Biochemist: A tryptophan sits on a helix in this site, among leucines and charged side chains, with a strand running nearby. The target is a GNAT family N-acetyltransferase from Fructilactobacillus: MSEEVRIRAAVPADAAGLLTLVKRLQQETDLITVDEQLDRLTLDKEAAILERLNTSGTNLVAVASLDTTLVGLVTIMEQTPAVGELGIAVLNDYQGMGLGSALLDLAVDWFTKLSRLQRLLLTVKESNQRALRLYQHAGFQIIARHHDILTMTYKNDQSESASQ

The starting design is a 79-residue minibinder: SLKFAPDEIVVKKMPDGTYRMFYELKADRPKRLRYNGKVRRLPPGTVLRFERMPNGRLRIYDADGRLIDEAEDVELEPE

This is the structural model for those sequences.
């Protein structure tokens, strides 16, 4: 019954679950890129934004679902034309299950096969070795460092071998 | 490698406590899956799962979790 976590694009019906997930994630860590916008949205407005994002071709919201409970998410948000920024978060109790890897894999696959984006970037704290290893294994390379924050980009020749 | 975007990824906890990741294809209409120089027809309602192995090959499982084949690349022909 609850032995499988499904990784999939979010749908408008996920709006309430996503609001709940983000609030739980805020209690566990800082998610600066999403918390202020979600705090101010109604369910109808959140559902409409979610549909718009996931039909844009340049933005993605995908979730990790255990039965009806959302336990993680990955986003790609277009920051400048054709350049997306990736973010991943998984609830603490659900870490160590490979969900971050699965979320990342779906997002990179979407970026390379479905999206209109030309570049995919992320930032990660240098001290977050687990995330750094995850991103490097997936084909991201460090392109900049500012203090303790690394900027990484998905490399074309690894992305040209198609997401697995 | 998969030459198409899967609809879902499934992370499954195994009886030994380890976790495995599968790419899932659910055929909502007739589809043709191409691998190893052959074509497998997928009737509507067919569910397949694909697991990427450390050697880079894909294992293909049916809905019951039975291994049905292995391939280097798997393509899905459009209808």
């Amino acid at each position: 019954m609850s032995e499988e976590v499904r990784i999939r694009a979010a749908v408008p019906a996920d709006a309430a679950g996503l609001l709940t997930l983000v609030k739980r994630l805020q209690q566990e860590t800082d998610l600066i890129t999403v918390d202020e916008q979600l705090d101010r949205l109604t369910l109808d407005k959140e559902a409409a934004i979610l549909e718009r994002l996931n039909t844009s071709g340049t933005n993605l919201v995908a979730v990790a679902s255990l039965d009806t409970t959302l336990v993680g998410l990955v986003t790609i948000m277009e920051q400048t034309p054709a350049v997306g920024e990736l973010g991943i978060a998984v609830l603490n109790d659900y870490q160590g299950m490979g969900l971050g890897s699965a979320l990342l894999d779906l997002a990179v696959d979407w970026f390379t096969k479905l999206s209109r984006l030309q570049r995919l970037l992320l930032t990660v704290k240098e001290s977050n070795q687990r995330a750094l290893r995850l991103y490097q294994h997936a084909g991201f390379q460090i392109i900049a460092r500012h203090h303790d924050i690394l900027t990484m980009t998905y490399k074309n020749d690894q992305s040209e071998s198609a997401s697995q | 490698s998969l030459k198409f975007a899967p609809d879902e990824i499934v992370v499954k906890k195994m009886p030994d406590g380890t976790y495995r990741m599968f790419y899932e294809l659910k055929a909502d209409r007739p589809k043709r899956l191409r691998y190893n120089g052959k074509v497998r027809r997928l009737p509507p309602g067919t569910v397949l799962r694909f697991e990427r192995m450390p050697n880079g090959r894909l294992r293909i499982y049916d809905a019951d979790g039975r291994l049905i084949d292995e391939a280097e690349d798997v393509e899905l022909e459009p209808e």

How do they fit together?

Structural biologist: Every structure and every effect on binding here is a computational prediction, not a measurement. The binder's first strand pairs with the target's edge strand, backbone to backbone: binder Ile9, Val11 and Lys13 with target Ile7, Val5 and Glu3, respectively. The binder's second strand reaches target Met97, Ala102 and Asp105, while its N-terminal loop meets target Lys113 and Leu114, near that tryptophan, Trp110.

Biochemist: For the binder's Glu24Ser mutant, which way does binding move?

Structural biologist: Neither way, by prediction. Glu24, on the second strand, forms a salt bridge with target Arg6. Serine makes no lasting contact, and binder Val10 also leaves Arg6. That ion pair appears dispensable, and the starting sequence remains the working design.

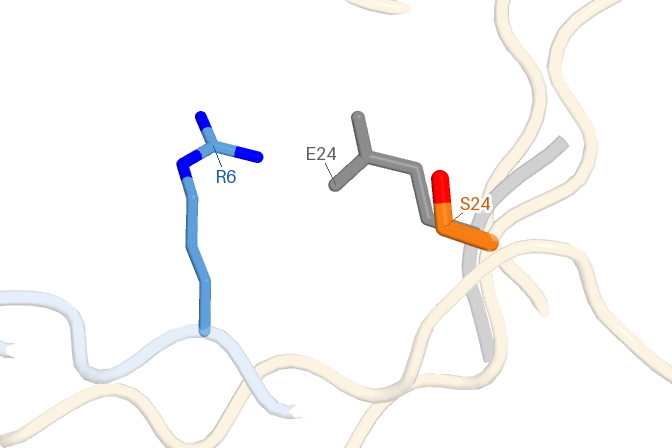
Glu24Ser beside target Arg6, with the old side chain in gray, the new one in orange and target residues in blue. In every panel, a dashed line is a polar contact in that particular model; only those that persist from model to model count as bonds in the text.

Biochemist: Does Asp7Asn weaken binding?

Structural biologist: No, it is predicted to strengthen it greatly, and Asn7 enters the working design. Neither side chain at this first-strand position touches the target consistently, so the contacts don't explain the gain. Shedding a negative charge might help against a site with several acidic residues, but that is conjecture.

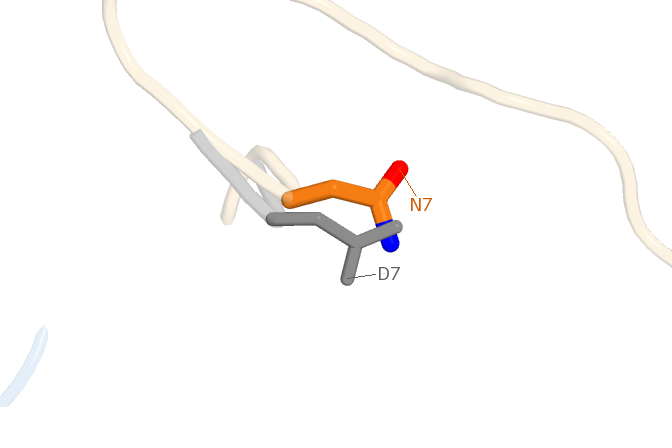
Asp7Asn, with no target residue close enough to draw.

Biochemist: How do Val11Phe and Lys13Ala together affect the favourability of binding?

Structural biologist: It falls sharply in the prediction, so neither is kept. Both first-strand positions retain their backbone pairing. Val11 rests against target Leu99, whereas phenylalanine also reaches Ile7, Gly98 and Ala102. Meanwhile binder Ile9 loses target Asp105, Met21 loses Ala102, and Phe4 loses its backbone hydrogen bond to Lys113. The ring may wedge its neighbours away, though Lys13Ala could share the blame.

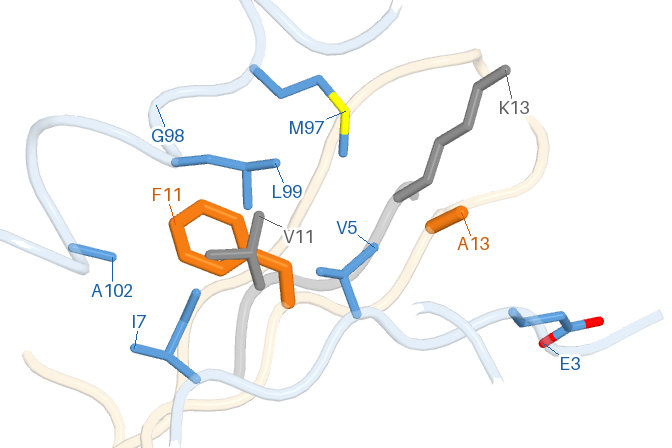
Val11Phe and Lys13Ala with target Glu3, Val5, Ile7, Leu99 and Ala102.

Biochemist: Does Leu2Phe with Lys12Tyr leave binding intact?

Structural biologist: No, predicted binding is badly impaired, and the working design stands. In the N-terminal loop, Leu2 has a backbone hydrogen bond to target Lys113, which phenylalanine only grazes. On the first strand, Tyr12 keeps lysine's contact with target Glu4 and adds a hydrogen bond. However, binder Arg49 loses its salt bridge to Glu4, and Ile9 loses side-chain contact with target Ile7. Either ring could be disturbing the fit.

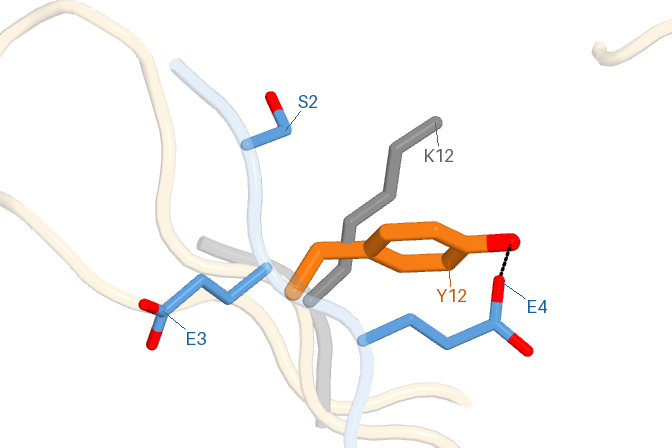
Lys12Tyr near target Ser2, Glu3 and Glu4.

Biochemist: How does Lys12Arg with Tyr23Ala change binding?

Structural biologist: It leaves modelled binding about as is, so neither is adopted. Arg12 adds a salt bridge to target Glu4. On the second strand, Tyr23 lies against target Asp105 and hydrogen-bonds to it, and alanine gives that up. Binder Pro6 also gains contact with target Asp109. The gains and losses might cancel, or each might matter little.

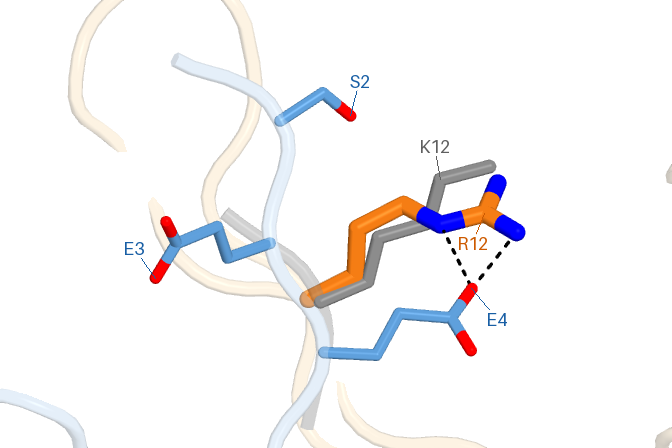
Lys12Arg alongside target Ser2, Glu3 and Glu4.

Biochemist: What do Phe4Met and Glu8Met do to binding?

Structural biologist: Nothing notable is predicted, and the working design stays put. The loop's hydrogen bond from position 4 to target Lys113 uses the backbone, so methionine preserves it. On the first strand, Met8 lies along target Arg6 and Arg8, without glutamate's salt bridge to Arg6. Again, an ion pair with that arginine seems optional.

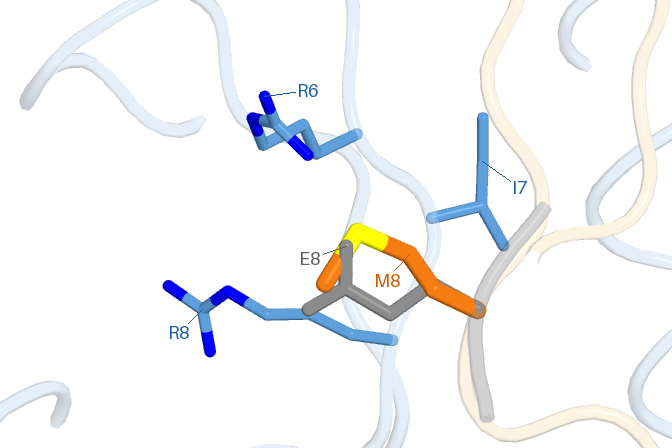
Glu8Met beside target Arg6, Ile7 and Arg8.

Biochemist: In which direction does Lys13His shift binding?

Structural biologist: No real shift is computed, so lysine stays. Both residues pair with target Glu3 through the backbone, which plausibly leaves the side chain some freedom. That casts more suspicion on Val11Phe in the earlier pair, although histidine is not alanine.

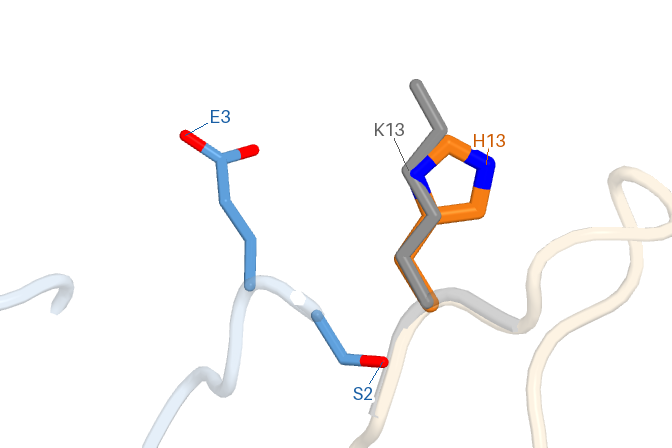
Lys13His near target Ser2 and Glu3.

Biochemist: Does Pro15Val with Arg52Gln weaken binding?

Structural biologist: No, it looks unaffected in the model, and neither is carried forward. In a binder loop, Val15 brushes target Met1 and Ser2, where proline has no lasting contact. On the fifth strand, glutamine drops Arg52's faint touch on target Asp105. Binder Lys13 gains a backbone hydrogen bond to Ser2, while Tyr23 stops resting against Asp105. These look like marginal exchanges.

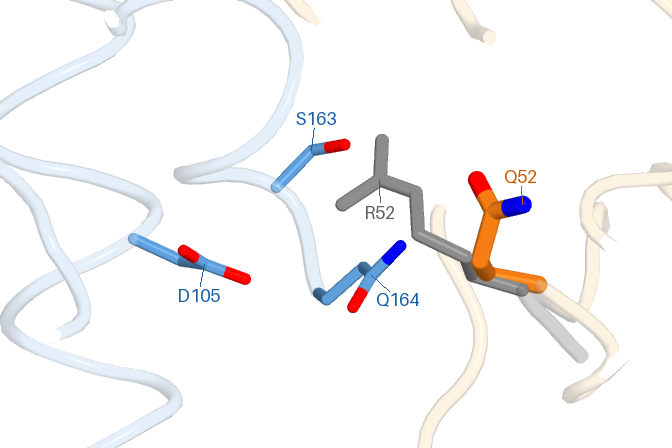
Arg52Gln with target Asp105, Ser163 and Gln164.

Biochemist: How does the favourability of binding respond to Met21Arg with Arg49Asn?

Structural biologist: It is predicted to go up, and both join the working design. Met21, on the second strand, simply touches target Ala102. Arginine keeps that contact, lies along Ser101, hydrogen-bonds to Ser101 and the Gly98 backbone, and forms a salt bridge with Asp105. A long chain with a charged tip suits this partly polar helix face.

On the fifth strand, Asn49 gives up a salt bridge to target Glu4 but also removes a positive charge near target Arg6. Binder Phe4 loses its hydrogen bond to Lys113. Arg21 is an appealing explanation, but either mutation may contribute.

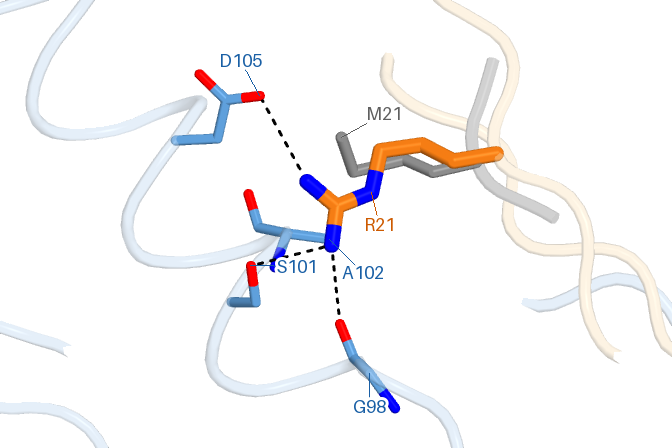
Met21Arg against target Gly98, Ser101, Ala102 and Asp105.

Biochemist: Does binding survive Phe4Arg and Ala5Gly intact?

Structural biologist: No, predicted binding suffers, and both are dropped. Phe4 by now only skims target Lys113, while Ala5 nestles against Lys113 and Leu114. Neither replacement holds a contact, and binder Ile9 and Tyr23 no longer lean on target Asp105. Glycine removes a methyl and adds flexibility, and arginine may be unwelcome near a lysine, so either could loosen the loop.

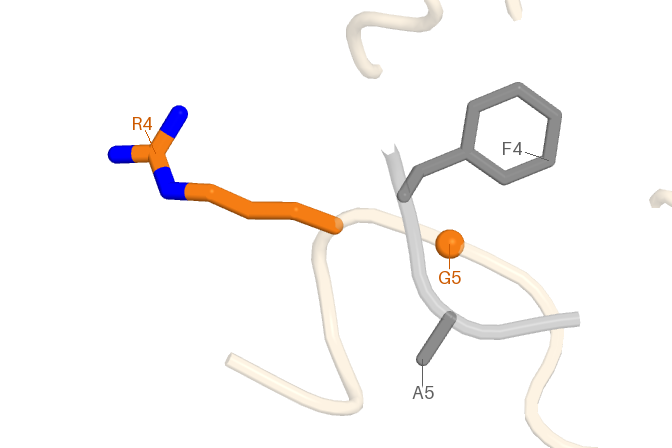
Phe4Arg and Ala5Gly, with the old binder laid onto the new pose and no target residue close enough to draw.

Biochemist: Briefly, how does Ala5Phe with Glu24Arg change binding?

Structural biologist: It boosts modelled binding, and both enter the working design. Where alanine touches target Lys113 and Leu114, Phe5 spreads across Leu106, Asp109, Trp110 and Leu114, a largely hydrophobic patch suited to an aromatic ring. Arg24 trades the salt bridge with target Arg6 for one with Glu4, although Arg6 remains close with a like charge.

Binder Phe4 regains its hydrogen bond to Lys113, and Glu8 shifts its packing from target Arg8 to Arg6. Binder Ile9 leaves Ala102, and Val10 leaves Arg6. Burying the ring probably helps, but its share cannot be separated from that of Arg24.

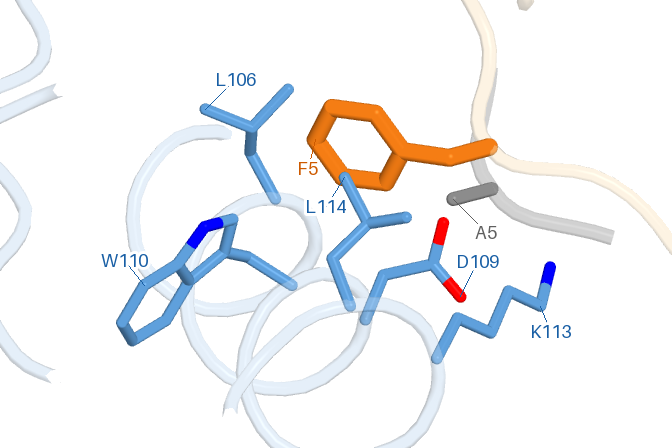
Ala5Phe among target Leu106, Asp109, Trp110, Lys113 and Leu114.

Biochemist: What does Val11Arg with Arg21Asn do to binding?

Structural biologist: It is expected to weaken it, so the working design stands. Arg11 keeps the backbone pairing but abandons target Leu99, touching Gly98 and hydrogen-bonding to the Met97 backbone instead. The shorter Asn21 loses arginine's contacts with target Ser101, Ala102 and Asp105. Binder Ile9 and Tyr23 also stop leaning on Asp105, and Arg24 loses its bridge to Glu4. Both mutations remove well-matched chemistry, so either could be responsible.

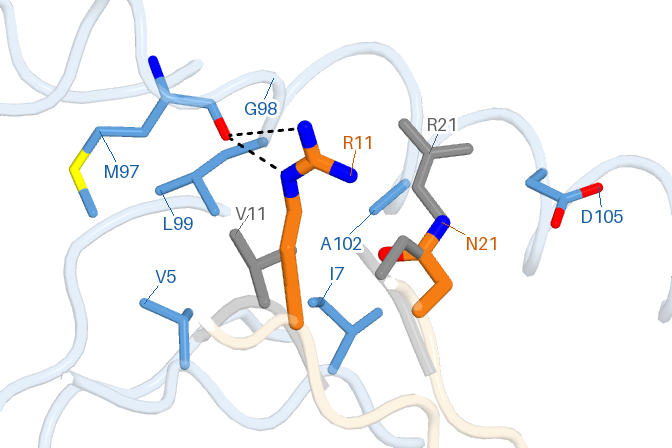
Val11Arg and Arg21Asn with target Val5, Met97, Gly98, Leu99, Ala102 and Asp105.

Biochemist: Which way does binding go for the mutant with Leu2Met and Val10Asn?

Structural biologist: Downward, as predicted, and neither is kept. Met2 retains the backbone hydrogen bond to target Lys113, and Asn10 still touches target Glu4. Binder Glu8 stops lying against Arg6, but Ile9 regains Ala102 and Arg21 regains the Gly98 backbone. The contacts don't readily explain the decline. Asparagine favours strands less than valine does, which might unsettle the pairing.

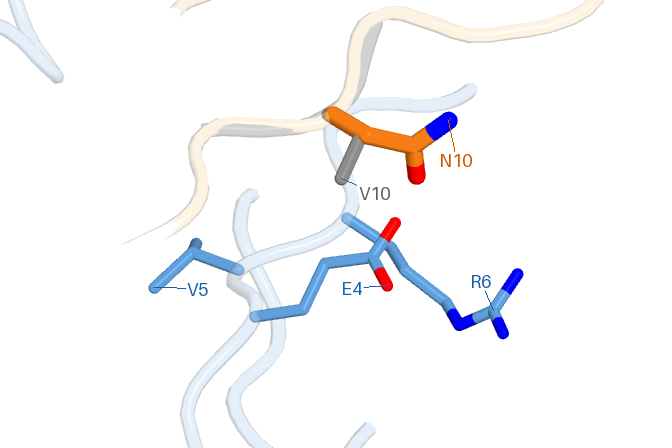
Val10Asn opposite target Glu4, Val5 and Arg6.

Biochemist: Does Lys12Gln with Tyr19Arg weaken binding?

Structural biologist: Yes, in the prediction it does, so both are set aside. Gln12 still touches target Glu4, but without a complementary charge. On the second strand, Arg19 keeps tyrosine's contact with target Met97 and adds hydrogen bonds to the Gly96 and Met97 backbone. Binder Ile9 gains contact with Ile7, yet Phe4 and Tyr23 lose their hydrogen bonds to Lys113 and Asp105, and Arg21 no longer lies along Ser101. The new bonds apparently fail to offset the losses, whichever mutation causes them.

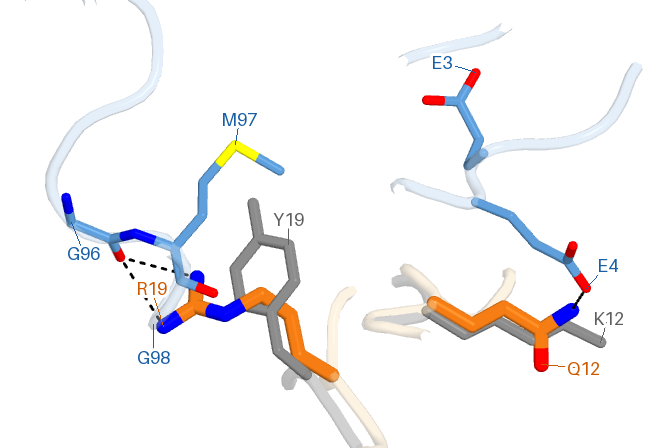
Lys12Gln and Tyr19Arg near target Glu3, Glu4, Gly96, Met97 and Gly98.

Biochemist: How does Lys12Arg on its own affect the favourability of binding?

Structural biologist: It is essentially unchanged in the model, so lysine remains. Arginine keeps the contact with target Glu4, adds a salt bridge to it and reaches Ser2, without evident benefit. This hints that Tyr23Ala, its earlier partner, costs little, though the background now differs.

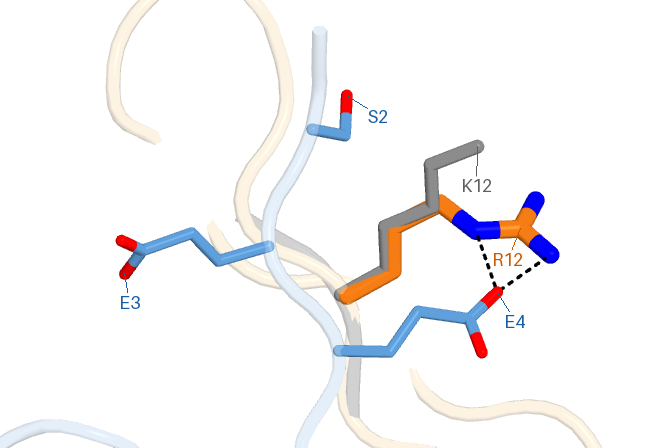
Lys12Arg next to target Ser2, Glu3 and Glu4.

Biochemist: Which design comes out best overall?

Structural biologist: The one carrying Ala5Phe, Asp7Asn, Met21Arg, Glu24Arg and Arg49Asn. It is predicted to bind far better than the start, with a confidently modelled interface: SLKFFPNEIVVKKMPDGTYRRFYRLKADRPKRLRYNGKVRRLPPGTVLNFERMPNGRLRIYDADGRLIDEAEDVELEPE

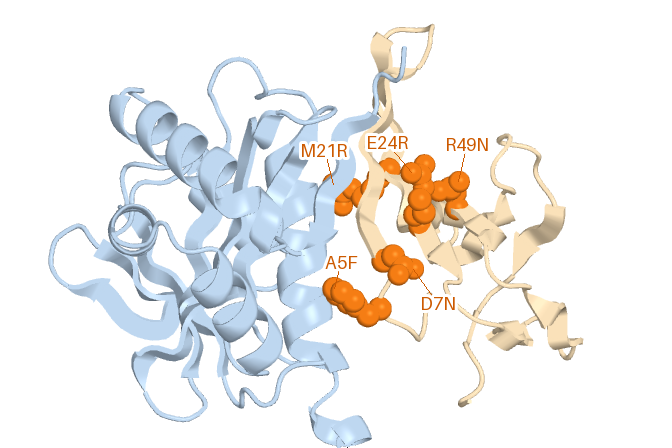
The final complex, with the target in pale blue, the binder in pale orange and side chains that differ from the start as orange spheres.

Biochemist: So what does this target want from a binder?

Structural biologist: The predictions favor a strand whose backbone pairs through positions 9, 11 and 13 with target Ile7, Val5 and Glu3, with valine at 10 and a compact hydrophobic residue at 11 against target Leu99. They favor an aromatic ring at binder position 5 for the patch around target Trp110, and arginine at 21 for target Ser101 and Asp105. Those preferences come from paired mutations. The clearest single gain is asparagine over aspartate at binder position 7, for reasons the contacts leave open.

Around that core, the best design keeps binder Leu2 and Phe4 hydrogen-bonded to target Lys113, Tyr19 against Met97, and Lys12 and Arg24 by Glu4. Salt bridges to target Arg6 appear optional. The predictions argue for avoiding bulk at binder position 11, a stripped-down position 5 or 21, and rings at 2 and 12 together. They also discourage adding a hydrogen bond or ion pair at the expense of neighbouring contacts.